Substitutions in a nanobody against a Siphonobacter DUF2383 domain-containing protein

Target sequence: MATEMENLIDQLDLLVKINIDRTNGYTVAARDVEDPQLKVLFEKLGKESEDFAEDLGEVLKKYKQTPPETGTTAARFHQFWIDIKEKLLGKDRDAILSSCEAGDETALATYTEALAHDKIQTLPGLQVLLEGQQTIIAQDLLLIQSLRKEEKNISQA

Starting nanobody: EVQLVESGGGVVQPGGSLRLSCAASGFPVSKRVMYWYRQAAGIERELIASIRRSGRTIYVDSVKGRFTISRDNSENTMYLQMNSLRAEDTGLYYCAAWDVSDEDIVLYWGQGTLVTVSS

Modelled complex:
């Protein structure tokens, strides 16, 4: 039987893995995308997730947990990385952005799940940390969505 | 043991500038991730900027291009340069640092410095 704290720690471990996957996905995208503006954006987003994984890893060390050093093997997040790599080969800008959107939506949902734990209310510092990271990723998602709208408008002209 | 003291707040007209300071004691500012938050009346405290150990900075969209976070390791102080201030920037500004070494996950806060943007 896992305690409320042990369940929250499992959720933080998942958030580290998701940020490692997001880092890896955006790093590959930044390297291989042809659009220079997208390259700069993807580099920024990869570095953001790397920073977030580092923050959460330091939290996990306090609970005597070994933070994940590589991305997740969990099927739901492994698929994001596979999808973006394949779409880079096809060089379809909207398809690449669609994969980014799906990955960012998955990351945001995982933060929402972590923030929904009752234990979080006794840990206001962690709550503020997670809300801040979630806020930044939400802004990233809005930017990705706006770039997709621009692409659709150009295609329909 | 960790102590953060904000200063530099005041009253300014829209379009004006202010520079906030966060003097730290109990740790070197270069050794921890540090943050600026603000709290407007009736609103929850919100993240506005972060500076990483590496010096890399992260900003929320509402302040990008107007605010610049920096630090001076010799003075052990973090700064927030605020330009092109708007009425919606009015609020109590806090600096924060993580401390996960003592008991639980603790974000240390300063006492805050008030910024009022009004005509």
């Amino acid at each position: 039987m896992a305690t409320e704290m042990e369940n929250l720690i499992d959720q933080l471990d998942l958030l580290v893995k998701i940020n490692i996957d997001r880092t890896n996905g955006y790093t590959v995208a930044a390297r291989d995308v042809e659009d220079p503006q997208l390259k700069v954006l993807f580099e920024k987003l990869g570095k953001e997730s790397e920073d977030f994984a580092e923050d959460l890893g330091e939290v996990l060390k306090k609970y005597k947990q070994t933070p994940p050093e590589t991305g997740t093997t969990a099927a739901r997040f492994h698929q994001f990385w596979i999808d973006i790599k394949e779409k880079l080969l096809g060089k379809d800008r909207d398809a690449i952005l669609s994969s980014c959107e799906a990955g960012d939506e998955t990351a945001l949902a995982t933060y929402t799940e972590a923030l929904a734990h009752d234990k979080i209310q006794t840990l206001p510092g962690l709550q503020v940390l997670l809300e801040g990271q979630q806020t930044i990723i939400a802004q990233d998602l809005l930017l990705i969505q706006s770039l997709r709208k621009e692409e659709k408008n150009i295609s329909q002209a | 043991e960790v102590q953060l003291v904000e200063s530099g707040g005041g009253v300014v007209q829209p379009g004006g500038s202010l520079r906030l300071s966060c003097a730290a004691s109990g740790f070197p500012v270069s050794k921890r991730v540090m943050y600026w938050y603000r709290q407007a009346a009736g609103i929850e405290r919100e993240l506005i900027a972060s500076i990483r150990r590496s010096g890399r900075t992260i900003y929320v969209d509402s302040v990008k291009g107007r605010f610049t976070i920096s630090r001076d390791n010799s003075e052990n102080t973090m700064y927030l340069q605020m330009n092109s201030l708007r009425a919606e920037d009015t609020g109590l500004y806090y600096c924060a640092a993580w401390d996960v070494s003592d008991e639980d996950i603790v974000l240390y806060w300063g006492q805050g410095t008030l910024v009022t943007v009004s005509s």

The site is a helical surface of the target that combines acidic residues (E48, D51, E54, D55, E58, D140) with nonpolar ones (V59, L126, V128, L129, I136). Numbering is sequential along each chain and follows no antibody scheme. Nothing here is measured: all structures and outcomes are computed.

Every substitution is in the nanobody. Each design is built on and compared with the current lead, initially the starting sequence.

1. Problem: Would R52→G + Y59→F hurt the binder's grip on the target? Solution: Yes, predicted binding weakens greatly. In CDR2, R52 forms salt bridges with target D51 and D55, while Y59 only grazes target I136 and Q139. The variant has no reliable placement. Glycine may make the loop too flexible, but the two substitutions cannot be judged separately.

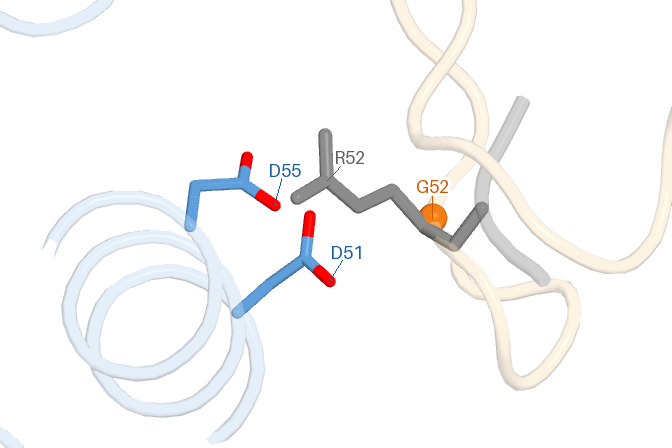
R52→G is shown with the old side chain in gray, the new residue in orange and target D51 and D55 in blue. Throughout, dashed lines are the polar contacts of just the one model drawn; the text counts only contacts that most of the models share.

2. Problem: Does D99→G + S101→D give the target a stronger partner than the current lead? Solution: Yes, a stronger partner is predicted, and it becomes the lead. In CDR3, position 99 has no stable contact before or after, and position 101 keeps its backbone hydrogen bond to target K62. Binder V60 newly meets target Q139, but the contacts do not clearly explain the gain.

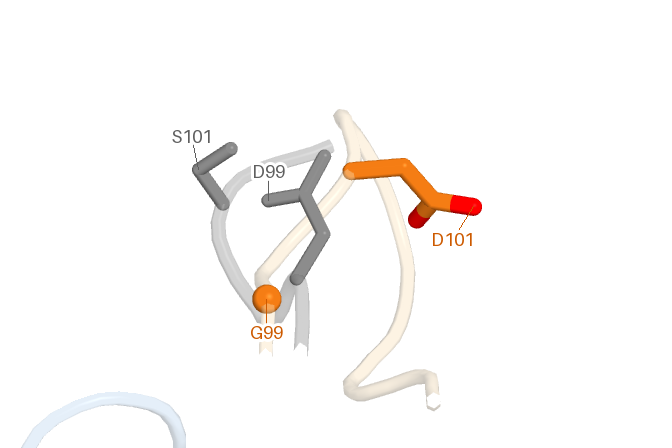
D99→G + S101→D is shown with the old binder laid onto the new pose and no target residue close enough to draw.

3. Problem: Should V33→K + I105→F be considered a gain-of-binding variant? Solution: No, a large loss is predicted. V33 in CDR1 lightly brushes target D55, and I105 in CDR3 rests against target V59, K62 and Y63. With both enlarged, no dependable pose emerges. Crowding at either position could be responsible.

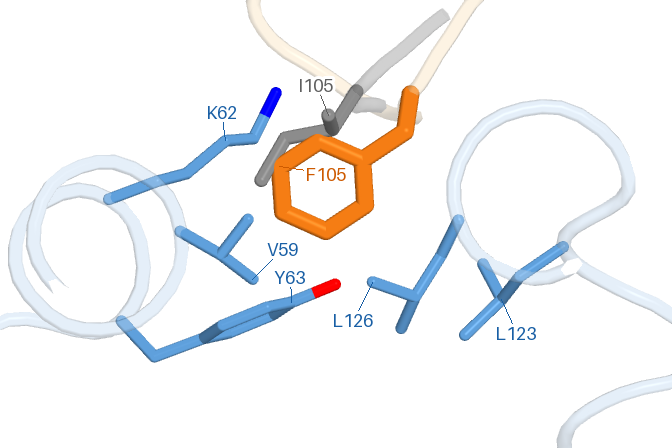
I105→F is shown with target V59, K62, Y63, L123 and L126.

4. Problem: Does R56→K favour binding or disfavour it? Solution: It strongly disfavours predicted binding. R56 in CDR2 lies against target K47 and pairs with target D51, whereas the lysine variant cannot be placed with confidence. Positive charge alone is evidently insufficient here, though the contacts do not explain so large a loss.

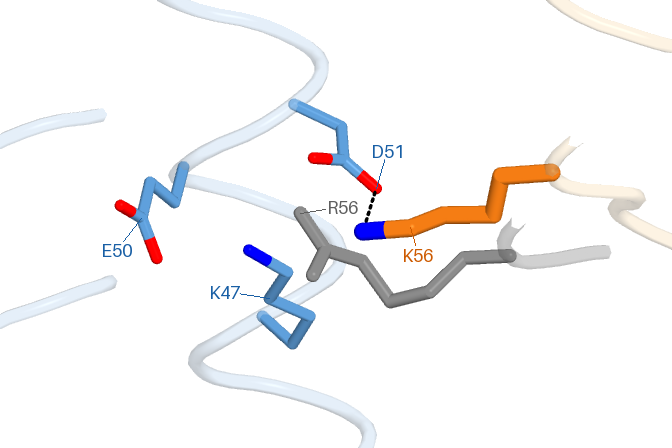
R56→K is shown with target K47, E50 and D51.

5. Problem: In the model, does R53→K tighten or loosen the complex? Solution: Neither; it holds about as well, and the lead stays. This CDR2 position loses its salt bridge to target E54, and lysine only skims target E58. That bridge therefore seems dispensable.

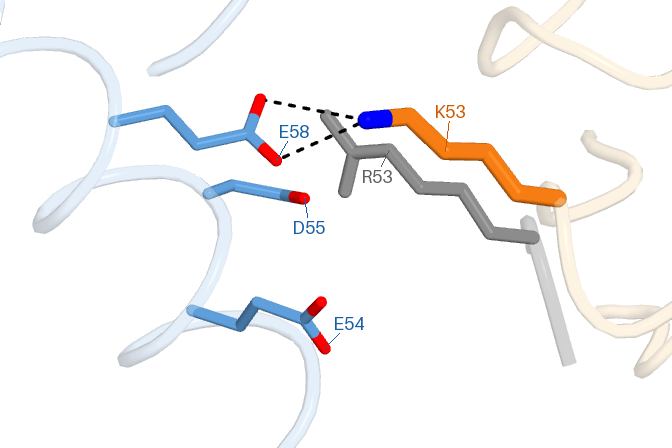
R53→K is shown with target E54, D55 and E58.

6. Problem: Does D102→N make this binder stickier? Solution: No, it is predicted to be about equally sticky, and D102 stays. Both versions of this CDR3 residue hydrogen-bond to target K62 through their backbone, which may be why the side chain's charge matters little.

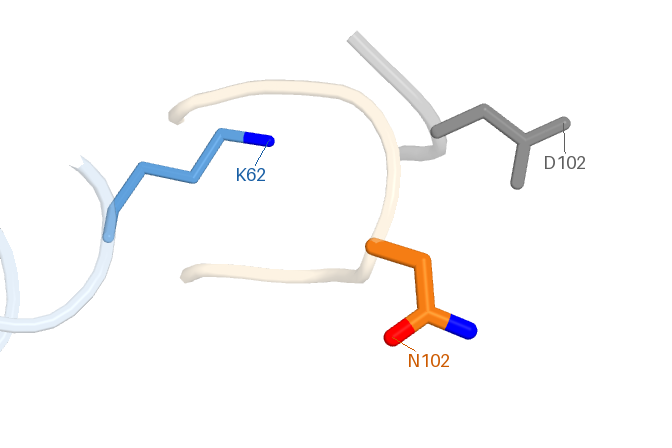
D102→N is shown with target K62.

7. Problem: Would L107→I hurt the binder's grip? Solution: No, the predicted grip improves greatly, and this design takes the lead. In CDR3, leucine touches only target V128, while isoleucine also reaches P124 and G125. Branching nearer the backbone may fit the surface that glycine leaves open. Binder W98 gains packing and a hydrogen bond at target G125, and binder V100 meets target E58. The contacts from binder Y37 to target V128 and from binder R53 to target E54 are lost.

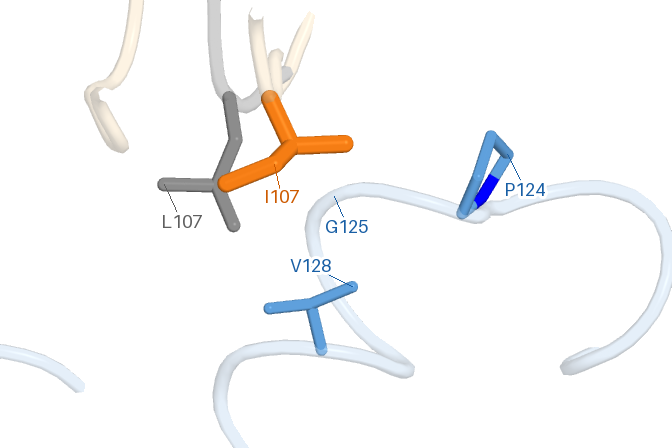
L107→I is shown with target P124, G125 and V128.

8. Problem: Does W98→R give the target a stronger partner than the current lead? Solution: No, a much weaker one is predicted. This CDR3 tryptophan lies across target D55, V59, G125 and L129 and hydrogen-bonds to the G125 backbone. Arginine gains salt bridges to target D55 and E58 but gives up the other three residues, and binder R52, R53 and V100 also lose contacts. The new ion pairs apparently cannot replace nonpolar packing.

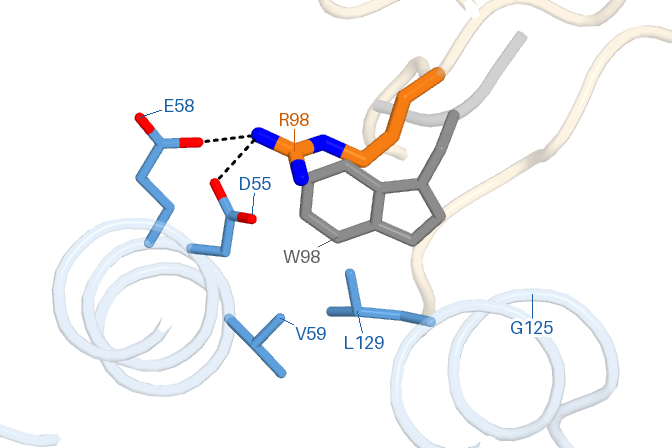
W98→R is shown with target D55, E58, V59, G125 and L129.

9. Problem: Is I105→W a gain-of-binding variant? Solution: No, computed binding drops sharply. Both side chains touch target V59 and Y63, but tryptophan trades target G125 for L126. Binder R53 loses its bridge to target E58, and binder I107 loses target P124. The bulky ring may disturb the fit of the rest of the interface.

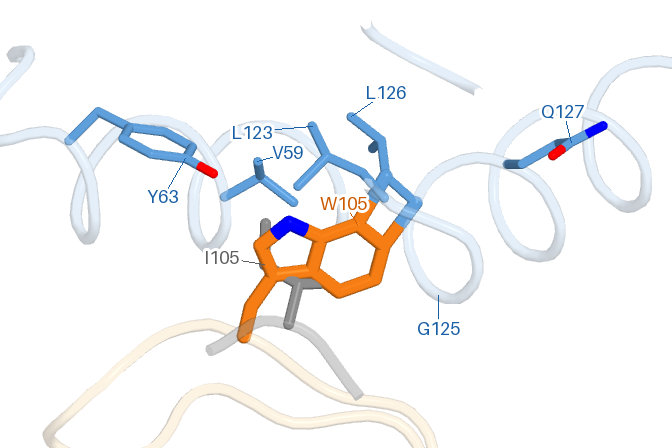
I105→W is shown with target V59, Y63, L123, G125, L126 and Q127.

10. Problem: Does Y35→L favour binding or disfavour it? Solution: Neither, the prediction suggests, so Y35 stays. This CDR1 tyrosine scarcely reaches target L129, and leucine makes no lasting contact, so little seems to be at stake. Elsewhere, binder I105 gains target L126 as binder I107 loses target P124.

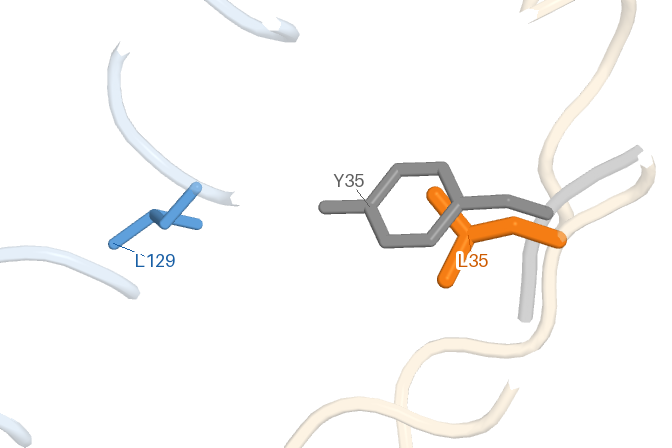
Y35→L is shown with target L129.

11. Problem: In the model, does R52→Q tighten or loosen the complex? Solution: It tightens the modelled complex and becomes the current lead. Arginine's bridges to target D51 and D55 give way to glutamine resting on target I136, and the pose shifts. Binder R53 takes over the hydrogen bond to the backbone of target D51, perhaps compensating, though it leaves target E58. Binder Y35 gains target V128, while binder L47 loses target G132 and I136. The benefit may come from this reseating as a whole.

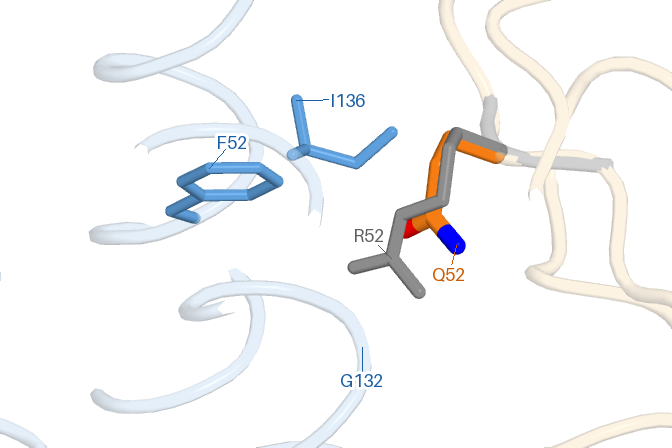
R52→Q is shown with target F52, G132 and I136, the old binder laid onto the new pose.

12. Problem: Does W98→F make this binder stickier? Solution: No, about equal stickiness is expected, and W98 stays. Phenylalanine loses target D55 and the hydrogen bond to target G125, yet covers target V59, G125 and L129. A nonpolar aromatic face seems to matter more than that bond.

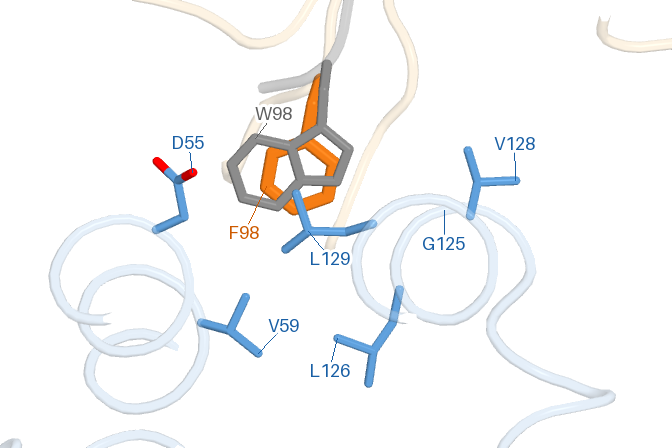
W98→F is shown with target D55, V59, G125, L126, V128 and L129.

13. Problem: Would R56→Q hurt the binder's grip? Solution: No, predicted binding holds steady, and the lead is unchanged. In the shifted pose, R56 bridges to target E48 and D140, touches I136 and hydrogen-bonds to Q139. Glutamine hydrogen-bonds to the same two acids, keeps target I136 and adds target K44. Neutral hydrogen bonds appear able to replace the salt bridges in this pose.

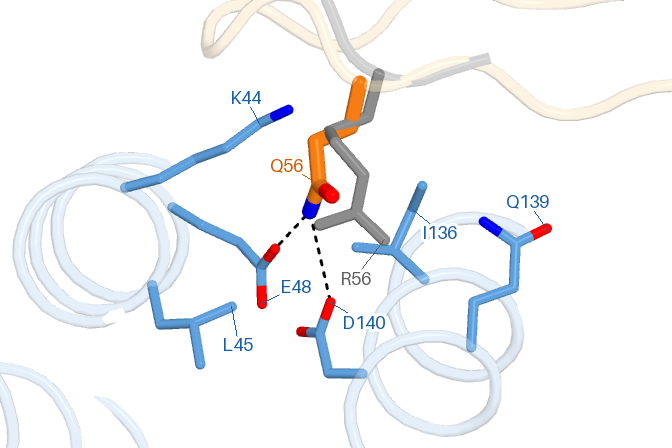
R56→Q is shown with target K44, L45, E48, I136, Q139 and D140.

14. Problem: Does Q52→L + R56→N give the target a stronger partner than the current lead? Solution: No, a far weaker one is predicted. The pose moves again, and leucine sits against target E48 and D51 instead of I136. Asparagine contacts only target K44, abandoning target E48, I136, Q139 and D140. Binder Y35 and I58 lose packing, despite new contacts from binder L47, T57 and D61. A nonpolar group beside acids or the shorter reach at 56 could be costly, but neither is tested alone.

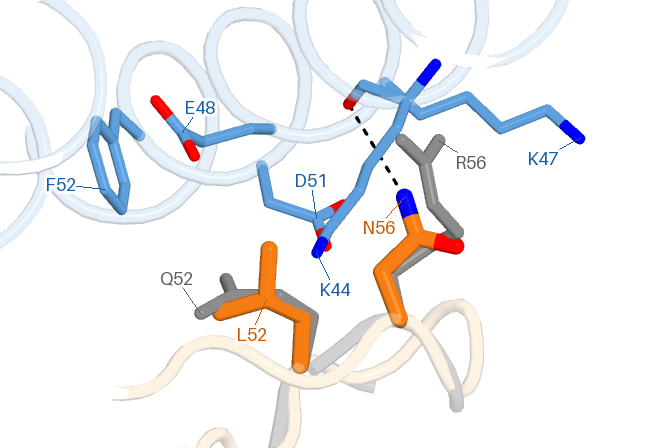
Q52→L + R56→N is shown with target K44, K47, E48, D51 and F52, the old binder laid onto the new pose.

15. Problem: Should W98→Y be considered a gain-of-binding variant? Solution: No, it loses predicted binding, and the lead stands. Tyrosine still lies on target G125 and L129 but loses target D55, V59 and the hydrogen bond, although binder I105 gains target Y63. Since phenylalanine is tolerated, the added hydroxyl may suit this largely nonpolar patch poorly.

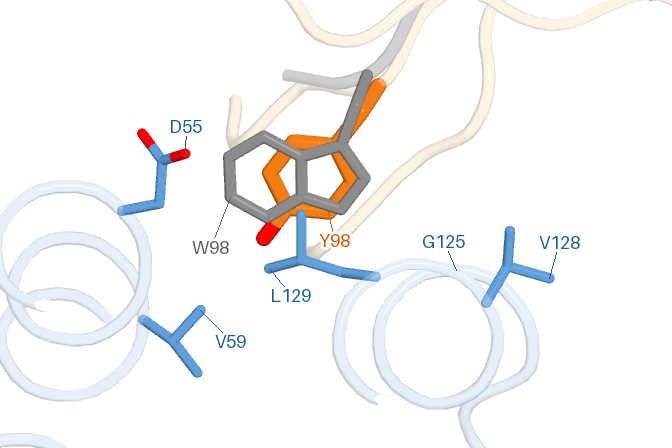
W98→Y is shown with target D55, V59, G125, V128 and L129.

The best design overall carries R52→Q + D99→G + S101→D + L107→I and is predicted to bind far better than the start, with a confidently modelled interface.

Final nanobody: EVQLVESGGGVVQPGGSLRLSCAASGFPVSKRVMYWYRQAAGIERELIASIQRSGRTIYVDSVKGRFTISRDNSENTMYLQMNSLRAEDTGLYYCAAWGVDDEDIVIYWGQGTLVTVSS

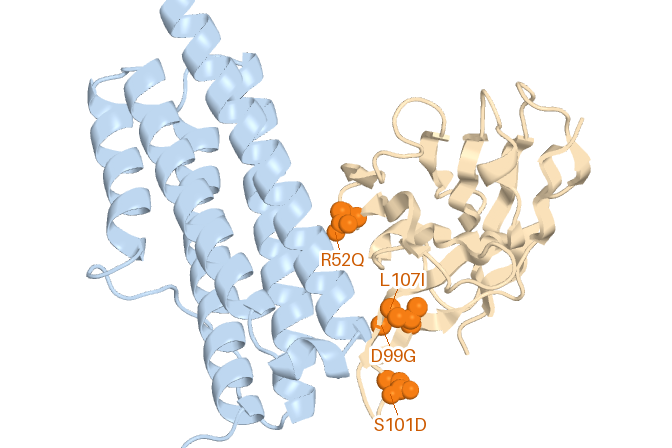
The final complex is shown with the target in pale blue, the binder in pale orange and the side chains that differ from the start as orange spheres.

What does this target want from a binder? In CDR3, the predictions favour well-fitted nonpolar side chains: tryptophan or phenylalanine at 98 over target V59 and L129, and isoleucines at 105 and 107 around target G125. The loop's backbone hydrogen-bonds to target K62, and binder G99 and D101 are supported only as a pair.

In CDR2, they favour long polar side chains. Binder Q52 rests on target I136, binder R53 pairs with target D51, E54 and D55, and arginine or glutamine at 56 reaches target E48 and D140. Binder I58 adds packing against target G132, T135 and I136.

The predictions argue against arginine or tyrosine at binder position 98, tryptophan at 105 and, at least in the earlier pose, lysine at 56. They also disfavour R52→G + Y59→F, V33→K + I105→F and Q52→L + R56→N, each as a combination.